The surface covered by the binder combined a helical stretch, where hydrophobic side chains lay among arginines and aspartates, with a neighbouring proline-containing strand. It belonged to a bacterial ABM domain-containing protein, and the binder was a helical miniprotein of 86 residues. All structures and outcomes here were computed from a structural model, so they are plausible but untested.

Target sequence: MIDALIDEPVTLINAFTVPVDEAERFLHRWKDNARIMARQPGFLQARMYRSLVDDVELRFINVAEWESGKALDAARANPEFRASALRIVDDPDLHVTPRPVVYQVALEVQPGDLL

Starting binder sequence: LKLNHHHHGNYTPEEVEEMYEVIYDIFFELRDKYGQLPFKKFMKKAEKRFKKLVPGIDKDDLKYAAKLLAFVYILYYGYEAYLAGQ

Predicted starting complex, target first:
């Protein structure tokens, strides 16, 4: 798979299984990773979404927009990011499973669009 | 070596950071050499490489390394690639 080397914009959507009682610790750890991400060349924006209900497998979904797959790949190779990513899953008080998938925009709709 | 009562007690913070570096070095070495391998094949090669780089490791150390290797695989190739190679 070579999607990470694409020169076109990509969206990294990372869904997380997180036990409900670990939600705040997860967000705290994620903030450290997010600060590193936000400084990387080609980072556009990210939003971490939290489920409104407790009875759900994927409690958090992070949606991150990047200028290109190359930019995302370079950011993921950054030593600070690499260490931060492993610290999240290696935290003995967190039982988090990430499910990252990379997408491209397939459809974009604005208020009032006539499709 | 006994790296005690918590995972963190078994390794110093510096040793944990060195472990992370070894894990990523293995991942990128295998990606550069083979491209994206199916998950099980990646894990077999990665664990073999880890044993060569860290001789004399015990079974629990290898389990720890395998956990980190699997996560890095998922981080770079995505969850669907991991599931497909199970």
């Amino acid at each position: 798979m070579i999607d990470a080397l694409i020169d076109e914009p990509v969206t990294l959507i990372n869904a997380f299984t997180v036990p409900v009682d670990e939600a705040e610790r997860f967000l705290h750890r994620w903030k450290d990773n997010a600060r590193i991400m936000a400084r990387q060349p080609g980072f556009l924006q990210a939003r971490m979404y939290r489920s409104l209900v407790d009875d759900v497998e994927l409690r958090f979904i992070n949606v991150a927009e990047w200028e290109s797959g190359k930019a995302l790949d370079a950011a993921r190779a950054n030593p600070e990011f690499r260490a931060s990513a492993l610290r999240i899953v290696d935290d003995p008080d967190l039982h988090v499973t990430p499910r990252p998938v990379v997408y491209q925009v397939a459809l974009e709709v604005q208020p009032g669009d006539l499709l | 070596l006994k790296l005690n009562h918590h995972h963190h007690g078994n390794y110093t913070p510096e040793e944990v950071e060195e472990m992370y570096e070894v894990i990523y070095d293995i991942f990128f070495e295998l990606r550069d050499k083979y491209g994206q391998l199916p998950f099980k094949k990646f894990m077999k090669k990665a664990e073999k490489r880890f044993k060569k780089l860290v001789p004399g490791i015990d079974k629990d150390d290898l389990k720890y390394a395998a956990k980190l290797l699997a996560f890095v695989y998922i981080l770079y190739y995505g969850y669907e690639a991991y599931l497909a190679g199970q």

On helix 1 of the starting binder, E17 and R31 formed salt bridges with target R87 and D73, respectively, while Y20 and Y24 lay against target L86. Helix 3 brought L68, F71 and V72 to the same leucine, and Y64 and K67 to target D90. Binder Y79, on helix 4, made a backbone hydrogen bond with target P100. Each trial was built on and compared with the best design so far, called the template.

Trial 1 introduced L68Q+Y77F in helix 3, and predicted affinity decreased. Binder L68 had packed against target L86, whereas Y77 had only grazed target M1. The variant could not be placed reliably. A polar amide may have suited the target leucine poorly, but this trial did not separate the two mutations.

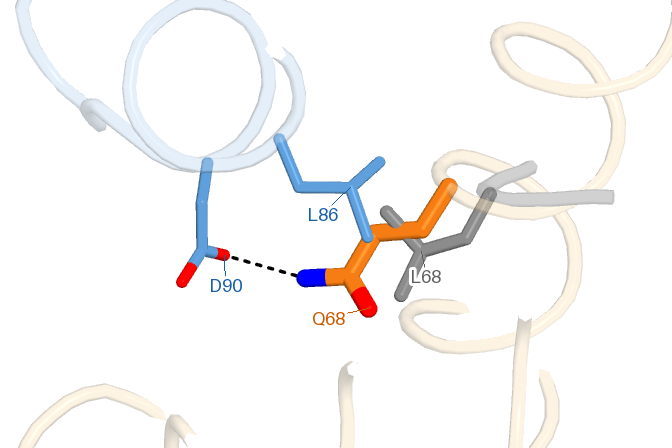
L68Q near target L86 and D90, with the old side chain gray, the new one orange and target residues blue. Only one of the repeated predictions is pictured each time, with dashes for its possible hydrogen bonds; some don't hold up in repeat predictions, and the text doesn't count them.

With D25L+K67R, trial 2 left predicted affinity essentially unchanged, and the template was retained. Binder R67 preserved the lysine's salt bridge to target D90 and added a hydrogen bond to the backbone of target V89. Position 25 lost only a faint contact with target R82. Both changes were apparently tolerated, but the extra hydrogen bond brought no net benefit.

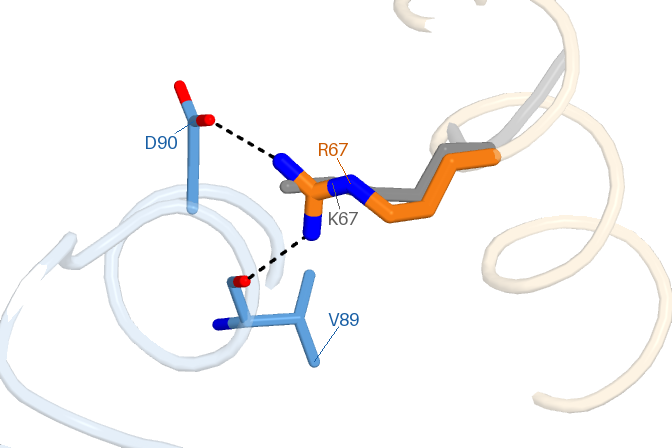
K67R beside target V89 and D90.

In trial 3, Y20I made the modelled interface deteriorate sharply. The tyrosine had rested against target L86, R87 and D90 and hydrogen-bonded to that aspartate. With isoleucine, no dependable binding arrangement emerged. This shorter, branched side chain has no hydroxyl, which suggested that hydrophobicity alone was insufficient here.

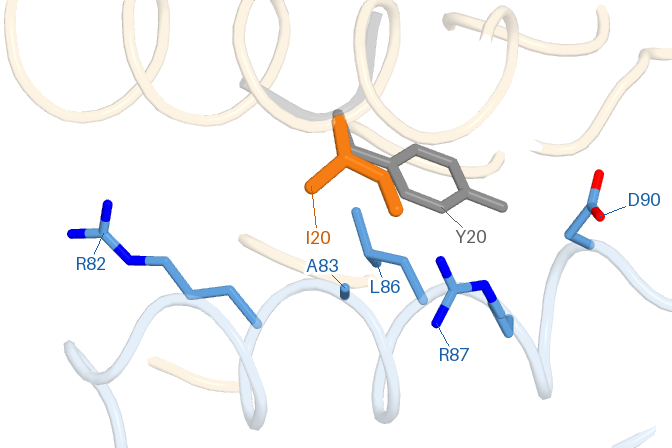
Y20I among target R82, A83, L86, R87 and D90.

The trial 4 variant, K67M+F71G, was expected to be a much weaker binder. Methionine removed the charge that had paired with target D90, and glycine removed a ring seated among target A85, L86, V89 and P98. Glycine also tends to destabilize helices. The variant's placement was uncertain, and either mutation could have been responsible.

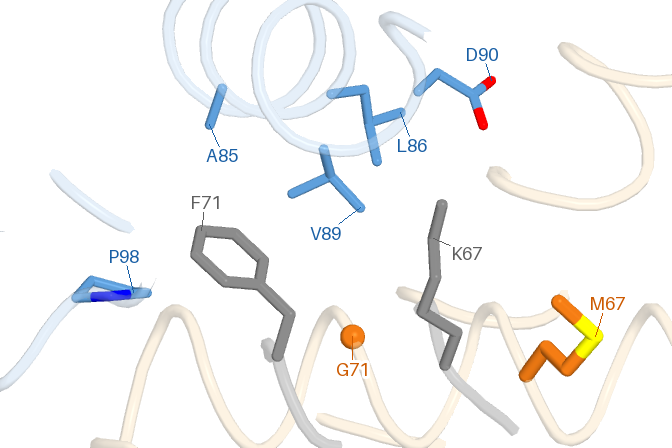
K67M+F71G with target A85, L86, V89, D90 and P98.

Trial 5 combined Y20Q+Y76D, and predicted affinity decreased steeply. Besides removing the ring at position 20, it replaced binder Y76, which had leaned on target R76 and hydrogen-bonded to its backbone. An aspartate might in principle pair with that arginine, but no trustworthy complex was obtained. Lost aromatic packing at either site was a plausible cause.

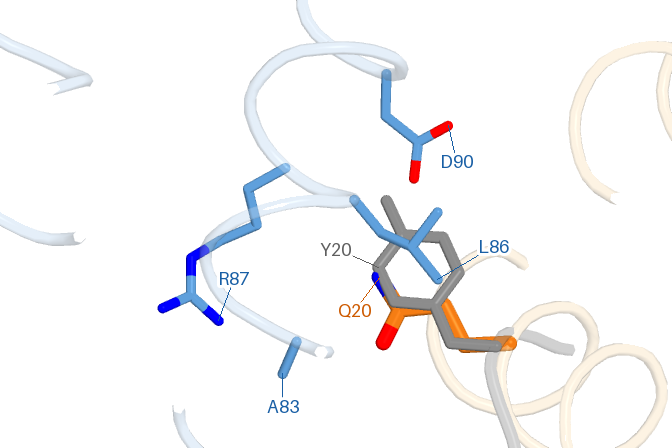
Y20Q facing target A83, L86, R87 and D90.

Trial 6 combined V16K+I74P, and the modelled interface improved greatly, making this the new template. Like the valine before it, binder K16 only brushed target D90, but it offered a complementary charge and also grazed target P92. P74 touched target P100 more lightly than isoleucine had. Elsewhere, binder F28 settled against target A77 and R82, and binder Y79 gained a hydrogen bond to target R99. Proline may have reshaped helix 3 and adjusted the fit, although neither mutation was tested alone.

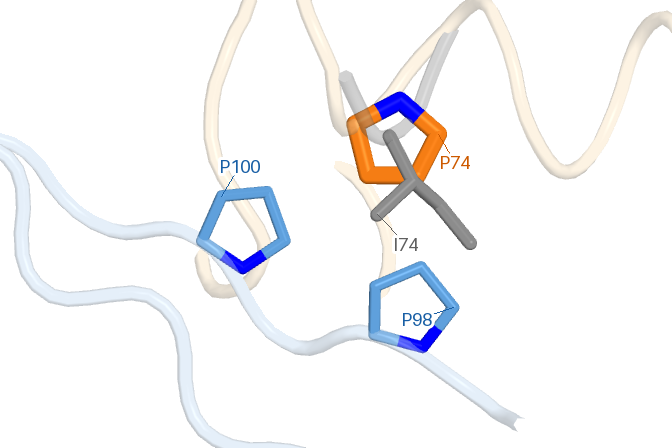
I74P next to target P98 and P100.

Y64K, in trial 7, caused a large decrease in predicted affinity. The helix 3 tyrosine had both packed against target D90 and hydrogen-bonded to it, while the lysine variant had no reliable position on the target. An opposite charge on a flexible chain apparently could not replace a hydroxyl held on a rigid ring.

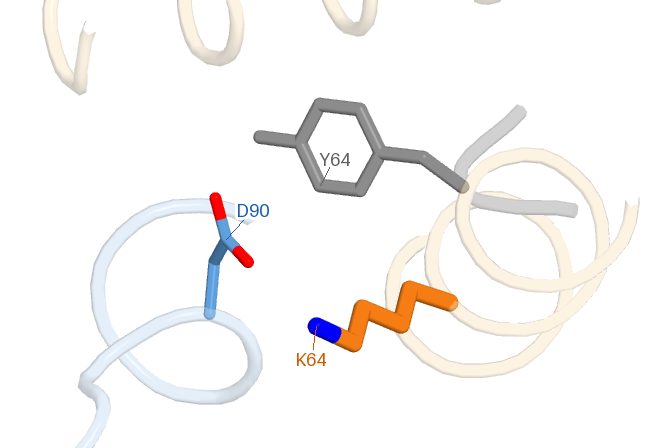
Y64K near target D90, with the variant laid onto the template's pose.

Trial 8 tested L68Q alone, and the modelled interface deteriorated markedly. In this template, the leucine had contacted target L86 and D90. Glutamine kept only the L86 contact, and binder F28 came away from target A77. The likely cost was partly burying an amide without a hydrogen-bonding partner, which may also have contributed in trial 1.

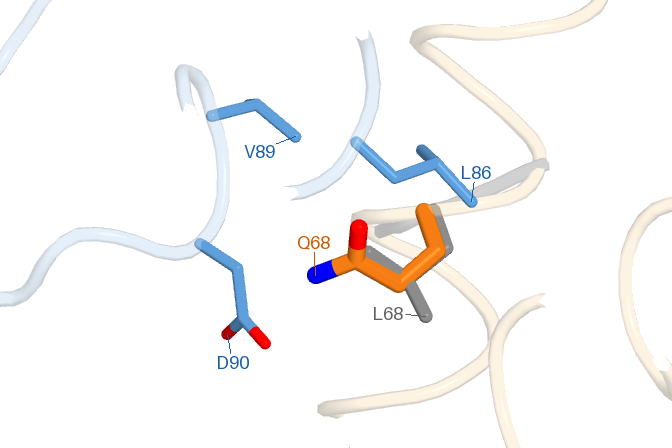
L68Q alongside target L86, V89 and D90.

For Y20P+F71Y in trial 9, the expectation was a far weaker binder. Proline removed the tyrosine's contacts with target L86 and D90 and may have distorted helix 1. F71Y added a hydroxyl to a ring that had occupied the nonpolar patch around target V89 and P98. No convincing complex emerged, and since position 20 was already known to be sensitive, the effect of F71Y remained unclear.

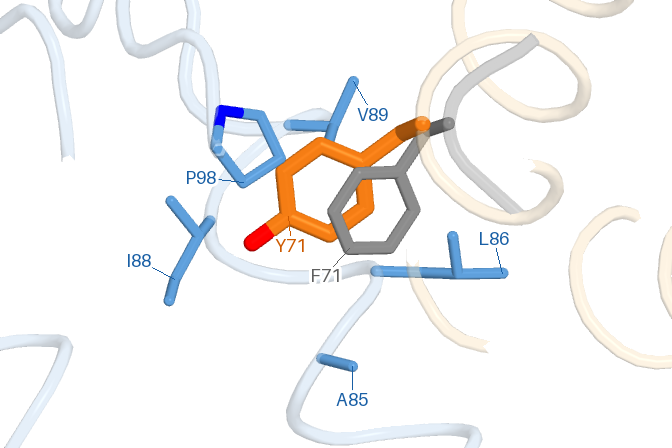
F71Y amid target A85, L86, I88, V89 and P98.

After Y76M in trial 10, predicted affinity increased, and the mutation joined the template. Binder M76 still lay against target R76, but now hydrogen-bonded to it through its own backbone. Neighbouring binder L75 gave up contacts with target R76 and F81 for packing against P98, and binder L68 left target L86. The flexible methionine may have let helix 3 sit more comfortably toward the target strand.

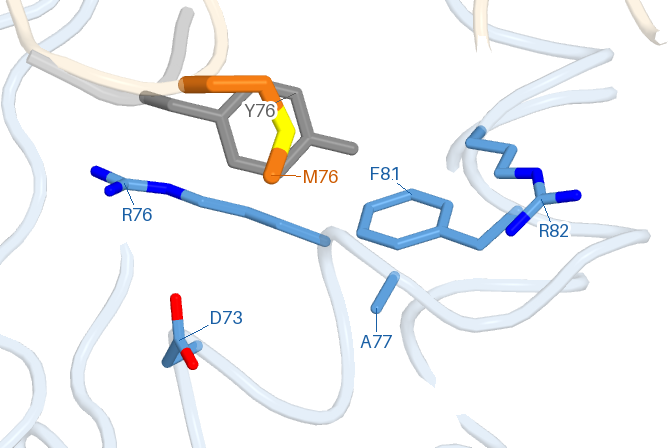
Binder Y76M with target D73, R76, A77, F81 and R82.

Trial 11 placed E80L in helix 4, with little effect on predicted affinity, and it was not carried forward. Glutamate had skimmed target P100 and V101, whereas leucine packed against V101. This added contact was perhaps too peripheral to matter.

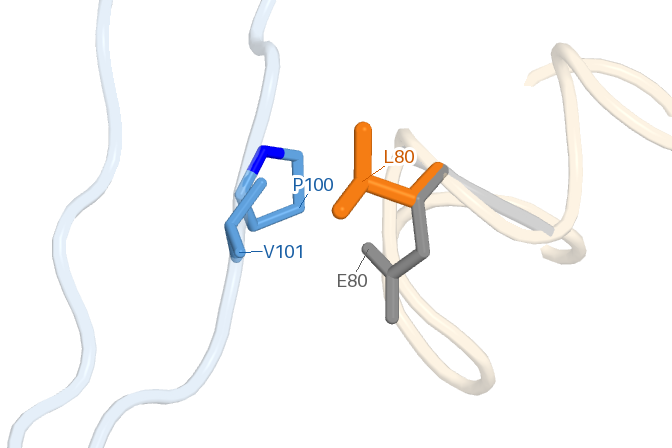
E80L beside target P100 and V101.

With F28L in trial 12, predicted affinity decreased greatly. The helix 1 phenylalanine had spanned target A77 and R82, but leucine scarcely reached R82. An aromatic face can interact favorably with arginine, and the smaller aliphatic side chain probably offered no equivalent.

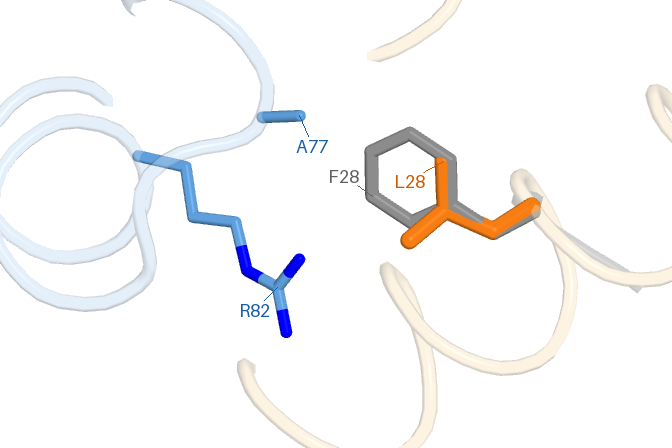
F28L opposite target A77 and R82.

Trial 13, E17Q+M76L, gave a design expected to be a weaker binder. Binder Q17 lost the salt bridge to target R87, keeping only light contact with it and with target A83. Binder L76 preserved methionine's packing and backbone hydrogen bond with target R76. The contacts therefore pointed toward the lost charge, although neither mutation was isolated.

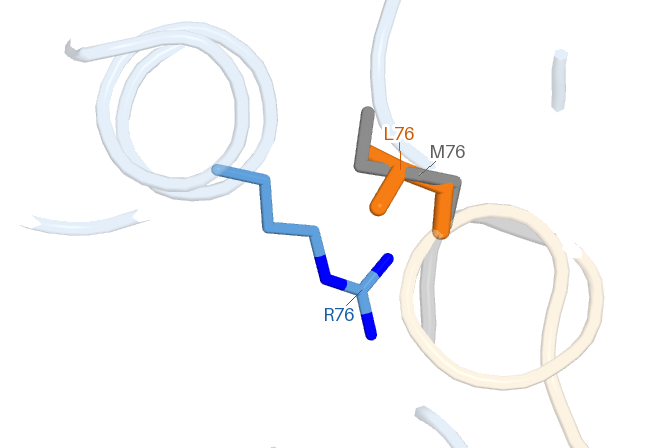
Binder M76L next to target R76.

Under F28A+L68A in trial 14, the modelled interface deteriorated severely. Binder A28 no longer held target A77 or R82, and A68 traded packing against target D90 for glancing contacts with L86 and V89. The salt bridge from binder R31 to target D73 also disappeared, as did the backbone hydrogen bond from binder M76. Shortening side chains on both helices probably left the interface underfilled.

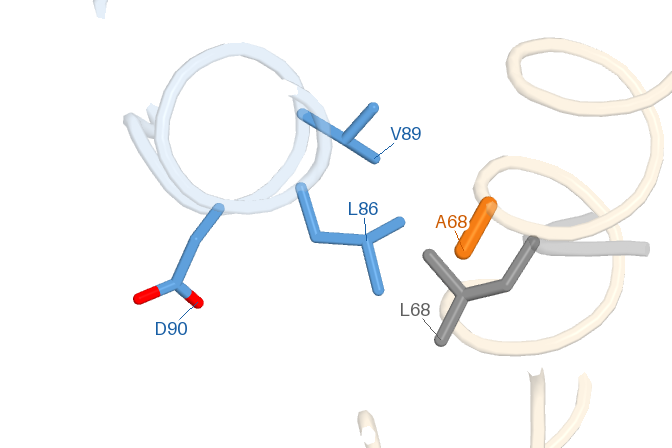
L68A near target L86, V89 and D90.

In trial 15, E17D+M76Y decreased predicted affinity. Aspartate kept the negative charge but lost the salt bridge to target R87, presumably because it was too short. Restoring tyrosine returned binder L75 from target P98 to F81. Because this reversed the favorable mutation of trial 10, any additional cost of E17D was uncertain.

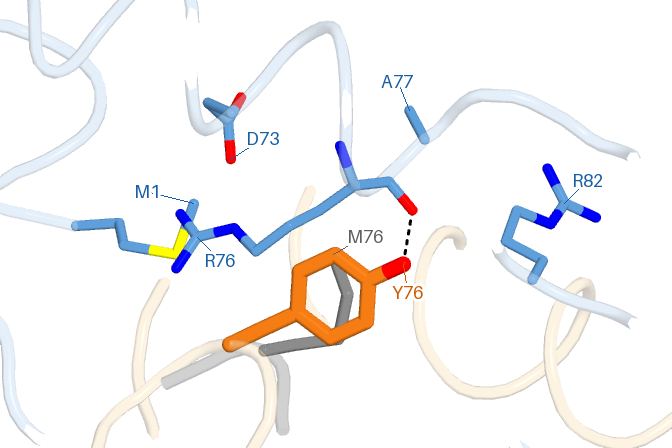
Binder M76Y among target M1, D73, R76, A77 and R82.

Trial 16 tested Y77F alone, and the modelled interface was about as good as before, so the template stayed. Both rings rested on target M1, suggesting that this hydroxyl was dispensable. Binder K16 lost the salt bridge it made with target D90 in this template, without an evident penalty.

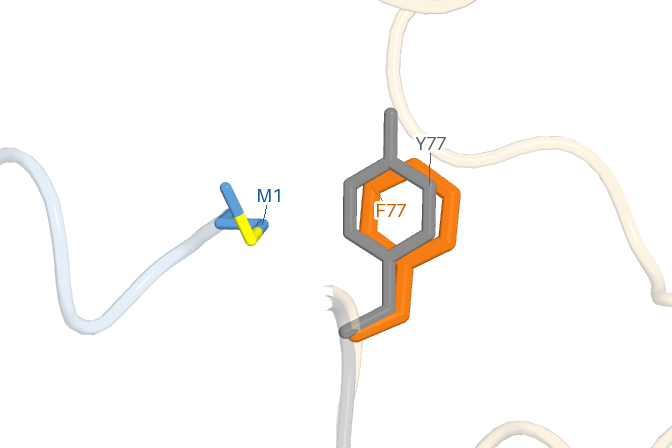
Y77F beside target M1.

F28D, in trial 17, left predicted affinity roughly level and was not adopted. Aspartate replaced the ring's packing against target A77 and R82 with a salt bridge to R82. Meanwhile, binder R31 lost its pairing with target D73 and lay near the like-charged R82, possibly offsetting a gain. Set beside leucine and alanine, this suggested that position 28 needed to engage the arginine, through either a ring or an opposite charge.

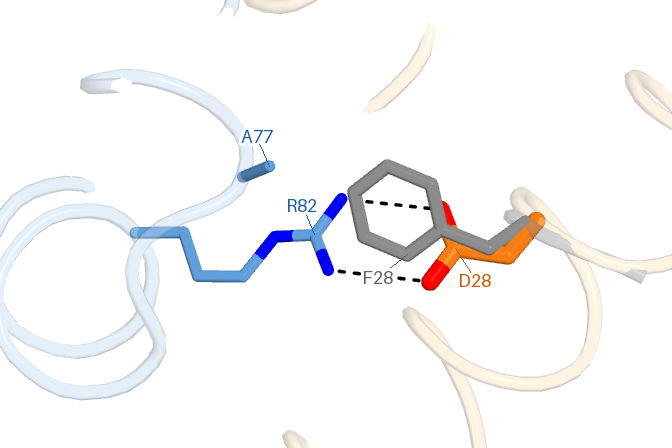
F28D facing target A77 and R82.

The best design overall was the template from trial 10, carrying V16K+I74P+Y76M. Its interface was modelled with confidence, and it was expected to be a much stronger binder than the start.

Final binder sequence: LKLNHHHHGNYTPEEKEEMYEVIYDIFFELRDKYGQLPFKKFMKKAEKRFKKLVPGIDKDDLKYAAKLLAFVYPLMYGYEAYLAGQ

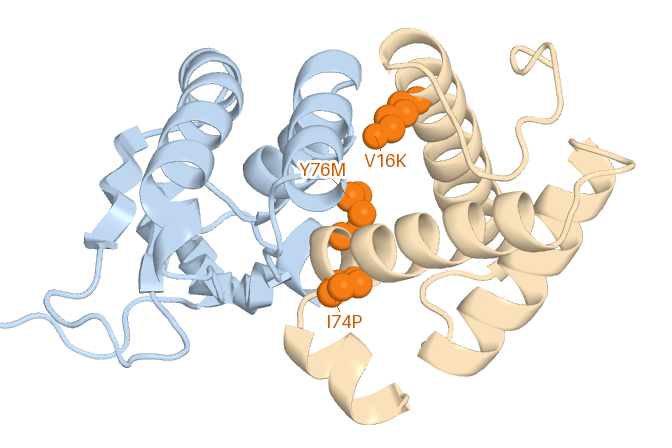
The final complex, with the target pale blue, the binder pale orange and side chains that differ from the start as orange spheres.

Taken together, the predictions favored a binder that surrounded target L86 and D90 with both packing and hydrogen bonds: tyrosines at binder positions 20 and 64, and a nonpolar leucine at 68. Binder F71 covered target V89 and P98, and E17 reached target R87, although these were only ever changed alongside other residues. Binder position 28 needed a partner for target R82, either phenylalanine or aspartate. Methionine was preferred over tyrosine at binder position 76, and K16 and P74 were favored as a pair. The changes to avoid, according to the predictions, were removing the rings at 20 and 64, putting glutamine at 68, and shrinking 28 to an aliphatic side chain.